# A minibinder against a glycine cleavage system repressor, swap by swap

The target was the glycine cleavage system transcriptional repressor from Aeromonadaceae: MKTLVATLIGPDKTGLVKQLAALIHQHHGSWQGSAMSELAGYFAGIVEIQVPAEHSDKLERALKSLPEFQVQLVEGKGPTLQGQQLRLTVTANDRLGIIQEVTDILDSLHISVKSLKTHSHPAPITGIALFEAQSTLTLPHGQTLGDLQSRLEALSDDLVVDIELL

The starting design was a minibinder of 72 residues: NEAARRERLRNIAWATRDFREVLENFLRKLANGELSPEEIAAWLPYLGYLFQRVQKAVVLFAEGEEEDARAQ

Structure prediction before any mutation:
Amino acid sequence: MKTLVATLIGPDKTGLVKQLAALIHQHHGSWQGSAMSELAGYFAGIVEIQVPAEHSDKLERALKSLPEFQVQLVEGKGPTLQGQQLRLTVTANDRLGIIQEVTDILDSLHISVKSLKTHSHPAPITGIALFEAQSTLTLPHGQTLGDLQSRLEALSDDLVVDIELL
Amino acid sequence: NEAARRERLRNIAWATRDFREVLENFLRKLANGELSPEEIAAWLPYLGYLFQRVQKAVVLFAEGEEEDARAQ
């Protein structure tokens, strides 16, 4: 068995995930983890595939031949050591630099970001722009949830944090 | 410490006022049939966020009281 990691981007169309899943299955691949989204009219993401080594080359060629997608492939690395995983949700009034401020704190605490999803939208009635971030983090040994929460919530009065242990 | 304590109390009051005003506006529009299902679904998470701001302000006040007591 071989692990492939594919990234892809192309124009958003109905049925893209189905087409991708069918192609992977046809070539004896097993869809493992993935993160994919539509943004600004384009569908893009990353997928982890387990495939028997004897089918890997055909699958790679099939994925790269999709005319609608720019596709890149790498061979996946083996398992890595992981710390405590958690889900972080940050909500605040949106402002320039908020993502940088949050990520600077994460970096200063040596926290690994496994995923990050952000969204800005107007609040109901008031129209105040709200920033929301959802992230899966790996907390290194020696760091506490309290220290993370305290540093983030000190950024501004309107910023609130929710942390869920996974 | 007295000025800091007063500011922390003021922050609770401001967060609570914001929550109350938005809640009252929501209830009024709901009672008058002025909200679509989509708007109703969007309001409740926002009210939750505003309530979290109240909770944060209260926690910071309690922490400040503990800190002031230890400085005695």
């Amino acid at each position: 068995m071989k692990t492939l990691v594919a990234t892809l981007i192309g124009p958003d169309k109905t049925g893209l995930v189905k087409q991708l899943a069918a192609l992977i299955h046809q070539h004896h691949g097993s869809w493992q983890g993935s993160a994919m989204s539509e943004l600004a009219g384009y569908f893009a993401g990353i997928v982890e595939i387990q495939v028997p080594a004897e089918h890997s080359d055909k699958l790679e060629r099939a994925l790269k031949s999709l005319p609608e997608f720019q596709v890149q492939l790498v061979e996946g690395k083996g398992p890595t050591l992981q710390g405590q995983q958690l889900r972080l949700t940050v909500t605040a009034n949106d402002r320039l630099g908020i993502i940088q401020e949050v990520t600077d704190i994460l970096d200063s605490l040596h926290i690994s970001v496994k995923s990050l999803k952000t969204h800005s939208h107007p609040a109901p009635i008031t129209g105040i722009a709200l920033f929301e971030a959802q992230s899966t983090l790996t907390l290194p040994h020696g760091q506490t949830l309290g220290d993370l929460q305290s540093r983030l919530e000190a950024l501004s009065d309107d910023l609130v944090v929710d942390i869920e242990l996974l | 410490n007295e000025a800091a304590r007063r500011e922390r109390l003021r922050n609770i009051a401001w967060a609570t006022r914001d929550f109350r005003e938005v809640l009252e506006n929501f209830l009024r529009k709901l009672a008058n049939g002025e909200l679509s299902p989509e708007e109703i679904a969007a309001w409740l998470p926002y009210l939750g966020y505003l309530f979290q701001r109240v909770q944060k302000a209260v926690v910071l006040f309690a922490e400040g009281e503990e800190e002031d007591a230890r400085a005695q």

Let's begin with the site. On one side, the target presented a loop made of Pro124, Ile125 and Thr126. In the middle lay a strand surface that included Thr91, Ala92, Leu130 and Val160. On the other side was an acidic edge, where a helix bearing Glu153 ran into a loop from Ser156 to Leu159. The binder faced all this mainly with its second helix.

The structures and outcomes here were all computed rather than measured, with the effect of each swap inferred from how a predicted interface was rated. Each mutant was made from the best design so far, which I'll call the parent, and was compared with it.

## The Pro124 loop and the rim of the site

The first swap was W43I, in the binder's second helix, where Trp43 had rested against the target's Pro124 and Ile125. Predicted binding was much stronger, and this mutant became the parent. Ile43 kept both contacts, and the binder's Tyr46 gained a hydrogen bond to the target's Thr126. A compact aliphatic side chain probably let the helix settle against the loop better than the bulky indole had.

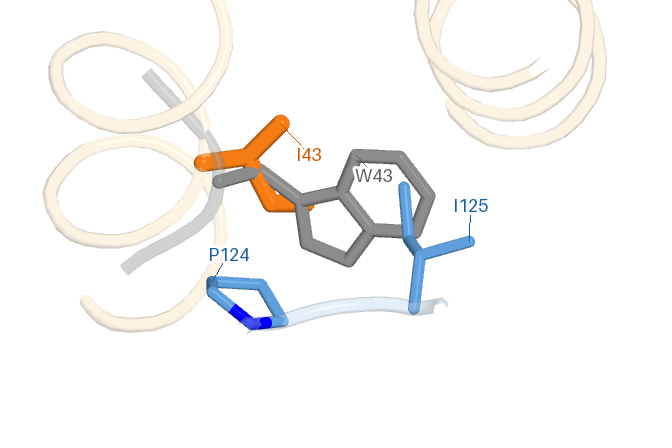
W43I beside the target's Pro124 and Ile125, with the old side chain in gray, the new one in orange and target residues in blue. These views use one predicted model apiece and draw its polar contacts as dashes; a bond that most other predictions lack is treated as absent in the text.

Next came W14R, in the first helix, where the tryptophan had no consistent partner on the target. The mutant scored about level with the parent and was not kept. Arg14 did form a salt bridge with the target's Asp157, but an exposed ion pair may gain little over leaving both charges in water.

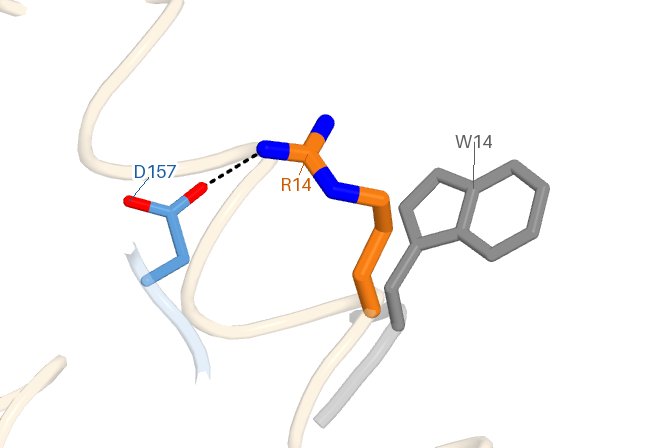
W14R with the target's Asp157.

Q52R replaced a second-helix glutamine that lay against the target's Val160. Predicted binding hardly moved, so Gln52 stayed. The arginine still touched Val160, and added a hydrogen bond to the backbone of the target's Val161 and a salt bridge to its Asp162. Those extra contacts did not account for the flat result.

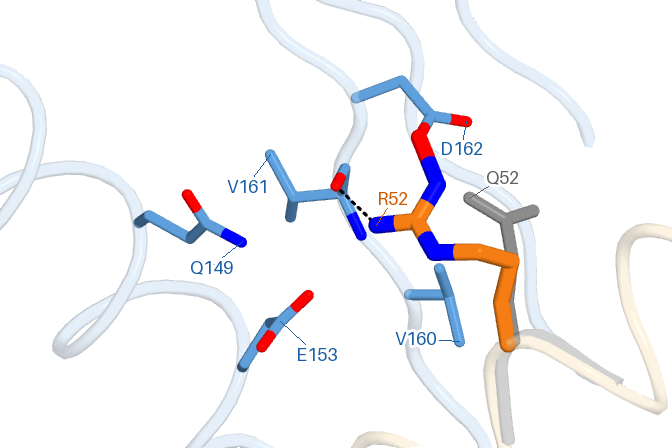
Q52R with the target's Val160, Val161 and Asp162.

N25L and Y46T arrived together. The binder's Asn25 had touched the target's Ile125, while Tyr46 had covered Ala123, Pro124 and Leu130 and hydrogen-bonded to Thr126. The pair was computed to be highly unfavorable and was dropped. The binder could no longer be placed reliably on the target. Losing the broad tyrosine ring is a plausible cause, though neither swap was tried alone.

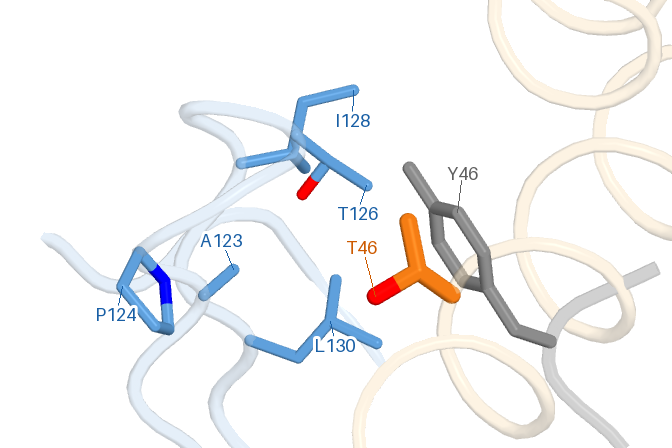
Y46T among the target's Ala123, Pro124, Thr126 and Leu130.

F26V shortened a first-helix residue that only grazed the target's Ile125. It was computed to be roughly neutral, and the parent stood. Val26 now sat against Ile125, as did the binder's Val22 and Lys29, and Tyr46 leaned on the target's Thr126. Perhaps this closer fit merely made up for the missing ring.

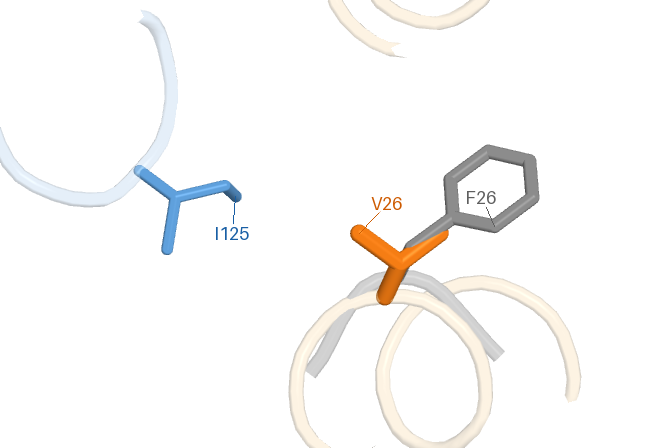
F26V next to the target's Ile125.

Then N25T was combined with V59R. Asn25 had lain against the target's Ile125, and Val59, on the binder's second helix, had made no lasting contact. This mutant scored above the parent, and both swaps were carried forward. Thr25 stayed on Ile125, while Arg59 formed a salt bridge with the target's Glu153. The new charge pair is the more visible explanation, but this comparison could not divide the credit.

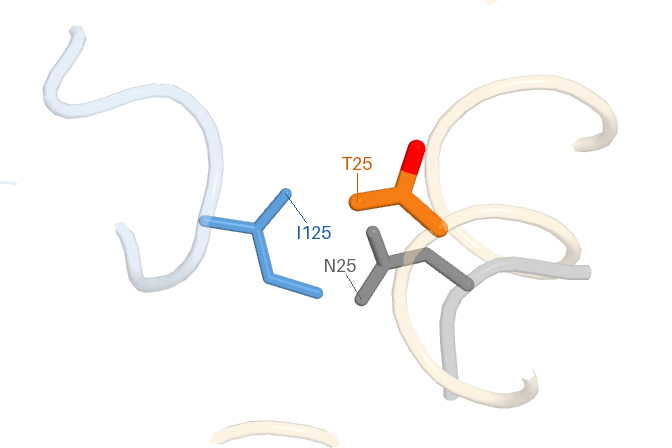
N25T next to the target's Ile125.

With F26K we returned to the phenylalanine that skimmed the target's Ile125. Predicted binding was far weaker, so Phe26 remained. Lys26 reached Ile125, but the binder's Thr25 came away from it, Ile43 left the target's Pro124, and Tyr46 left Ala123. Since valine had been tolerated, the likely trouble was a charge in a nonpolar spot, unsettling the fit along the loop.

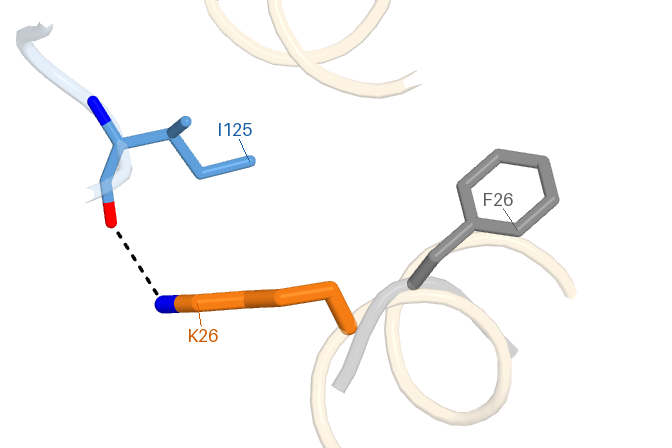
F26K with the target's Ile125.

## The acidic edge and its neighbors

N11H changed a first-helix asparagine that hydrogen-bonded to the target's Asp157. There was no appreciable change in predicted binding, and the swap was left behind. His11 preserved the bond and also rested against the aspartate, which suggests that either polar side chain could do this job.

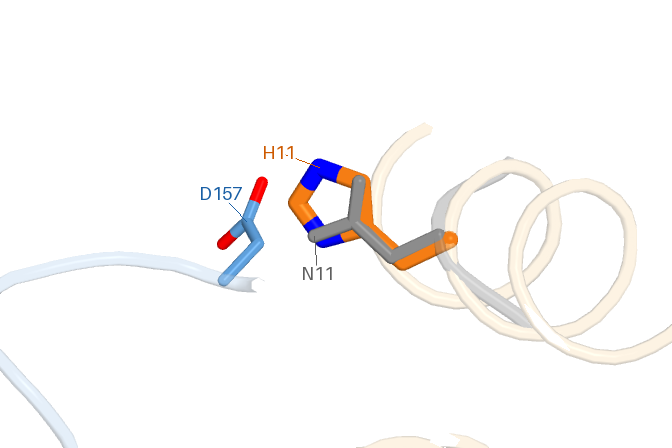
N11H with the target's Asp157.

The next mutant carried V22K and R53E. The binder's Val22 had brushed the target's Ile125 and Thr126, and Arg53 had lain along Asp158 and Val160. It scored far below the parent and was discarded. No dependable bound arrangement emerged. Glu53 may have been repelled by the acidic edge, or Lys22 may have been a poor neighbor for Ile125, or both.

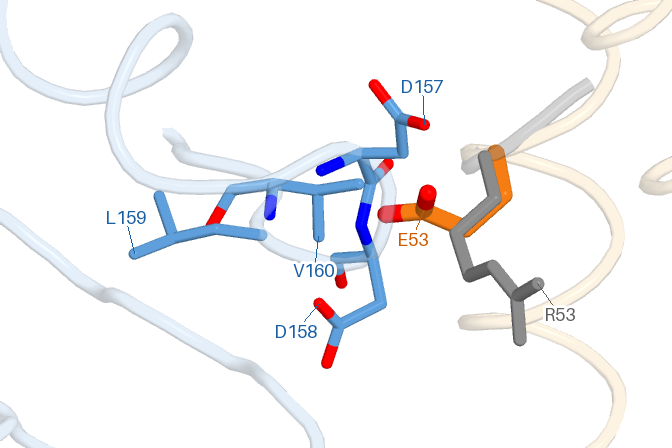
R53E, laid onto the parent's pose, near the target's Asp157, Asp158 and Val160.

A42M was paired with K56L, both in the second helix. Ala42 had touched the target's Pro124. Lys56 had leaned on Glu153 and hydrogen-bonded to the target backbone at Glu153, Ser156, Asp157 and Leu159. Predicted binding weakened sharply, and neither swap was kept. Met42 made only a glancing contact with Pro124, Leu56 touched Glu153 without any of those bonds, and the binder's Arg53 left the target's Val160. Leucine's side chain cannot donate to backbone oxygens, a likely cost, although the methionine may have contributed.

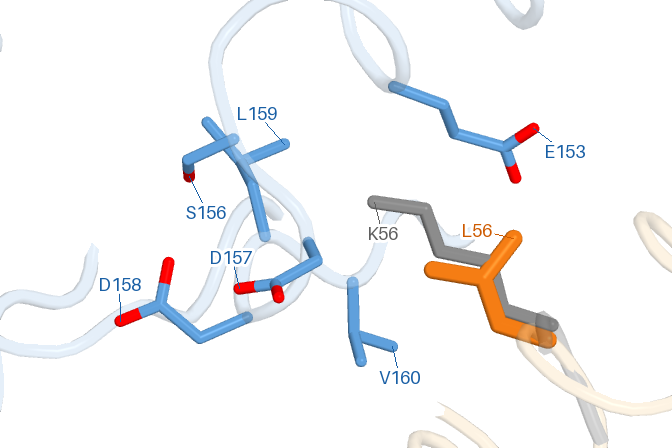
K56L with the target's Glu153 and Ser156 through Val160.

In the mutant with Q52V and R59L, the residues replaced were the glutamine on the target's Val160 and the arginine paired with its Glu153. The combination was computed to be strongly unfavorable, leaving the parent in place. Val52 still met Val160, but Leu59 found no stable partner. The binder's Tyr49 lost the target's Ala92, while Asn11 gained packing against Asp157. Either the missing salt bridge or the branched valine, a poorer helix former, could have mattered.

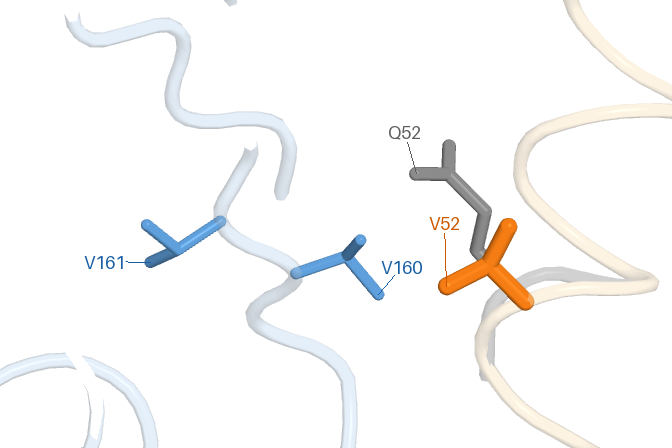
Q52V beside the target's Val160 and Val161.

V22A with R59Q altered that same arginine, along with the valine that lightly touched the target's Ile125 and Thr126. This one also scored far below the parent and was set aside. Ala22 only grazed Ile125, and Gln59 held no steady contact. The binder's Tyr46 picked up Ile125, but Ile43 slipped off the target's Pro124 and Arg53 off Val160. Both ends of the interface had changed, so I can't assign the loss to either swap.

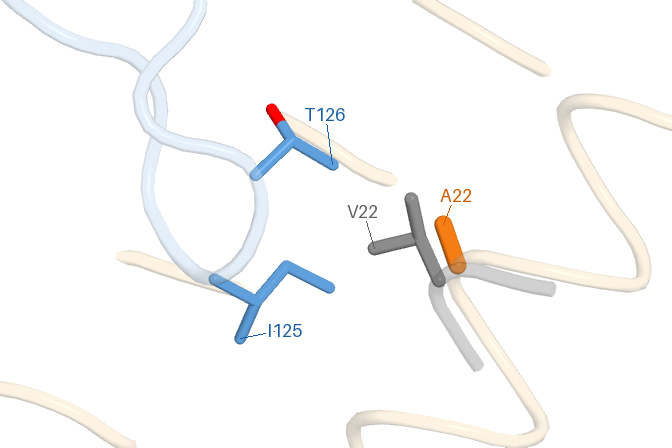
V22A with the target's Ile125 and Thr126.

R59Y changed only the arginine that paired with the target's Glu153. Predicted binding was weaker, and Arg59 was retained. Tyr59 made no persistent contact, and the binder's Arg53 again lost the target's Val160. This was more direct evidence for a useful positive charge at position 59, where valine, leucine, glutamine and tyrosine had all failed to engage Glu153.

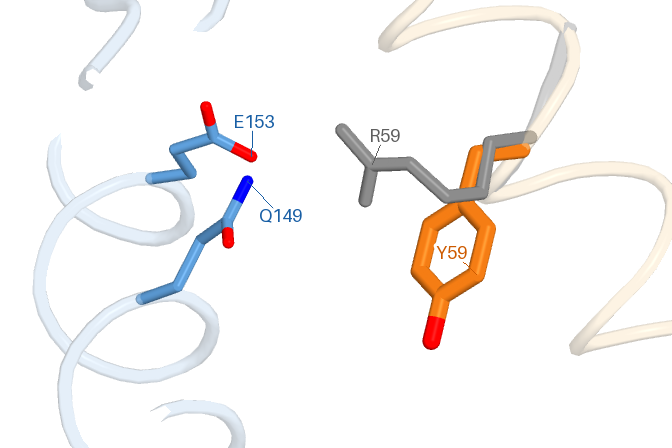
R59Y near the target's Gln149 and Glu153.

K56Y put an aromatic ring in place of the lysine that bonded to the target backbone at Glu153, Ser156, Asp157 and Leu159. The swap was computed to be very unfavorable and went no further. The complex was too uncertain for its contacts to be read. Presumably a rigid phenol could not stand in for a small ammonium group surrounded by carbonyl oxygens.

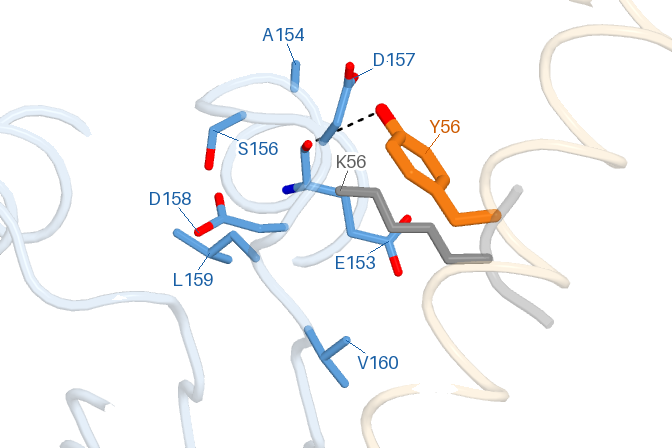
K56Y with the target's Glu153, Ser156, Asp157 and Leu159.

## Along the binder's second helix

I43Y took us back to the isoleucine on the target's Pro124 and Ile125. The mutant scored below the parent, so Ile43 stayed. Tyr43 touched the same residues, but the hydrogen bond from the binder's Tyr46 to the target's Thr126 disappeared. Recall that it had also been absent with tryptophan. Both large aromatics seemed to keep the neighboring tyrosine from its preferred position.

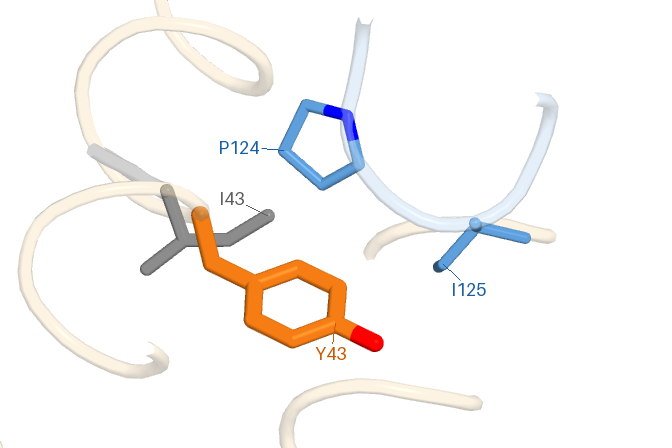
I43Y beside the target's Pro124 and Ile125.

K56R exchanged one positive residue for another at the lysine bonded to the backbone of the acidic edge. Predicted binding was weaker, and the lysine was kept. Yet Arg56 bonded to the same backbone positions, added packing against the target's Asp157 and formed a salt bridge with Glu153. The contacts alone did not explain the loss; the broad, flat guanidinium may simply have fitted less comfortably.

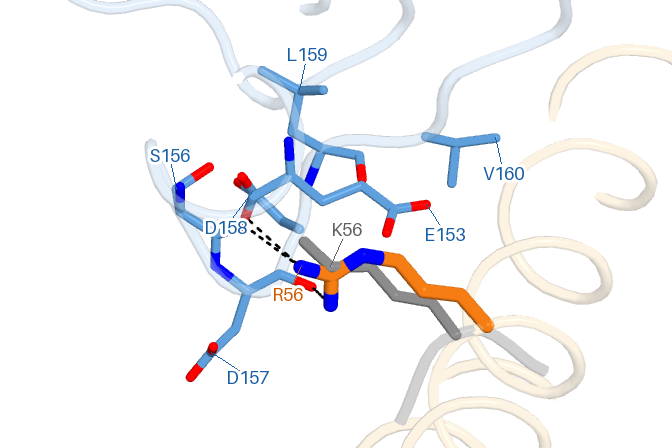
K56R with the target's Glu153, Ser156, Asp157 and Leu159.

Y46E came with L60K. Tyr46 had spanned the target's Ala123, Pro124, Thr126 and Leu130 and hydrogen-bonded to Thr126, whereas Leu60 had no regular target contact. Together they were computed to be unfavorable and were not adopted. Glu46 touched Ala123, Pro124 and Ile125, bonding to Thr126 and to the backbone of Ile125 and Thr126. Lys60 lay against the target's Glu153 in a salt bridge, and the binder's Val22 closed on Ile125. The new polar contacts may not have repaid the loss of the ring on Leu130, though the swaps were not separated.

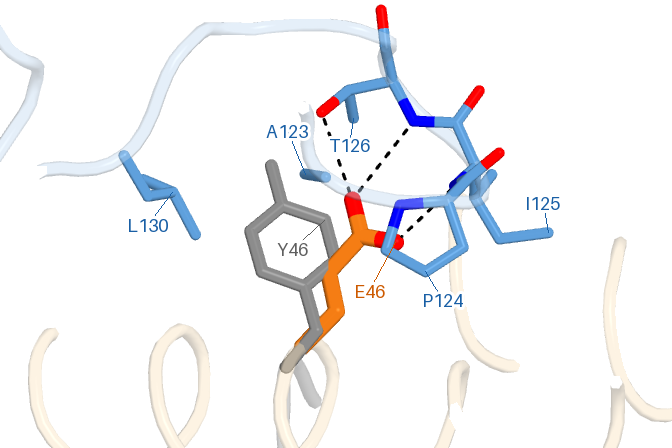
Y46E among the target's Ala123, Pro124, Ile125, Thr126 and Leu130.

Q52M revisited the glutamine lying on the target's Val160. Predicted binding was stronger, and this mutant became the parent. Met52 had the same partner, so the gain probably came from the character of the contact. Methionine offered the valine a flexible, nonpolar surface, without the polar tip of glutamine or arginine.

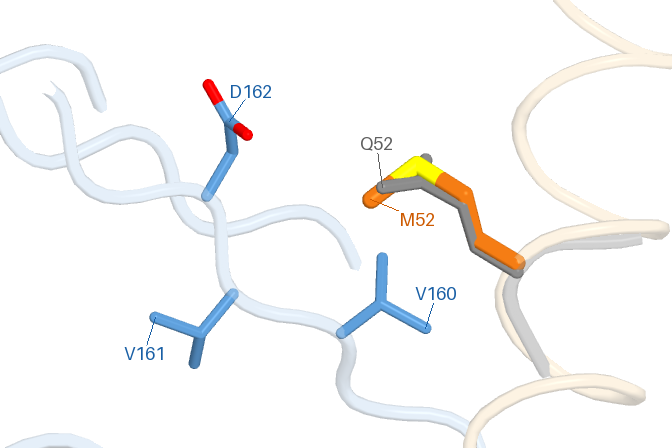
Q52M with the target's Val160, Val161 and Asp162.

K56I, made on that parent, replaced the lysine that touched the target's Glu153 and bonded to the nearby backbone. It scored far below the parent and was not kept. Ile56 touched only the target's Val160, and the binder's Tyr46 lost its packing against Thr126. A nonpolar contact apparently could not make up for the missing backbone hydrogen bonds.

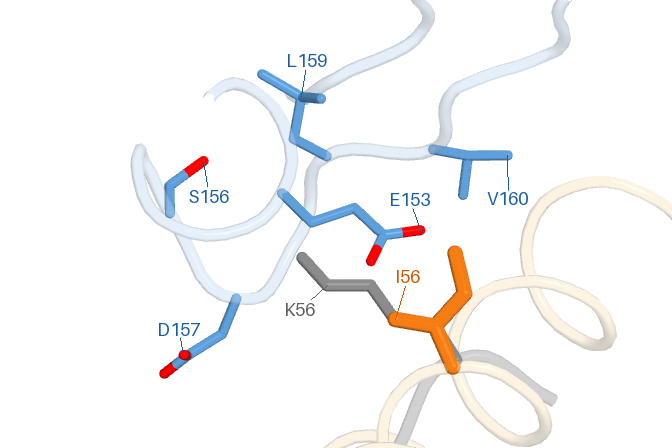
K56I with the target's Glu153, Ser156, Asp157, Leu159 and Val160.

## The interface as a whole

The best design overall was the Q52M mutant, which also carried W43I, N25T and V59R. Its predicted binding was far stronger than the starting design's, and its interface was modelled with confidence, although the binder's Glu7 sat near the like charge of the target's Asp157.

Here is its sequence: NEAARRERLRNIAWATRDFREVLETFLRKLANGELSPEEIAAILPYLGYLFMRVQKAVRLFAEGEEEDARAQ

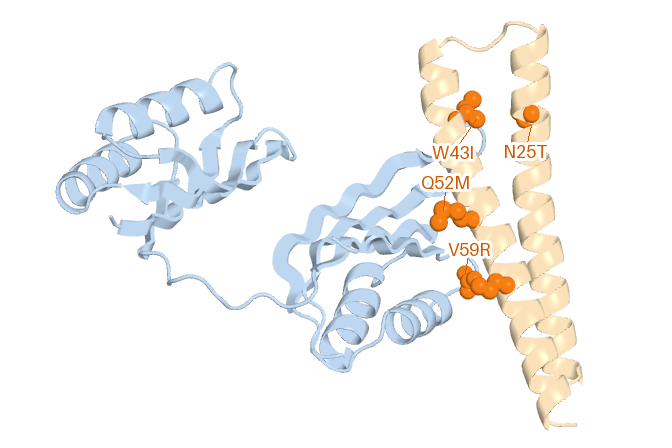
The whole final complex, with the target in pale blue, the binder in pale orange and the side chains that differ from the start as orange spheres.

So what did this target want from a binder? At the Pro124 loop, the predictions favored a compact isoleucine at binder position 43 over large aromatics, with Tyr46 beside it reaching the target's Thr126 and Leu130. Across the strands, the best design kept its own Tyr49, which was never varied, and the predictions preferred a flexible, nonpolar methionine at 52 against the target's Val160.

At the acidic edge, they favored lysine at binder position 56 to bond with the target backbone, where even arginine fell short, and arginine at 59 to pair with Glu153. Support for the binder's Thr25, Tyr46 and Arg53 was less direct, since those positions changed only in paired swaps. The predictions argued against lysine in place of nonpolar Phe26, against uncharged residues at 56 or 59, and, more tentatively, against an acid at 53. Extra salt bridges from positions 14 and 52 brought no predicted gain, so positive charge appeared to help only where it was well placed.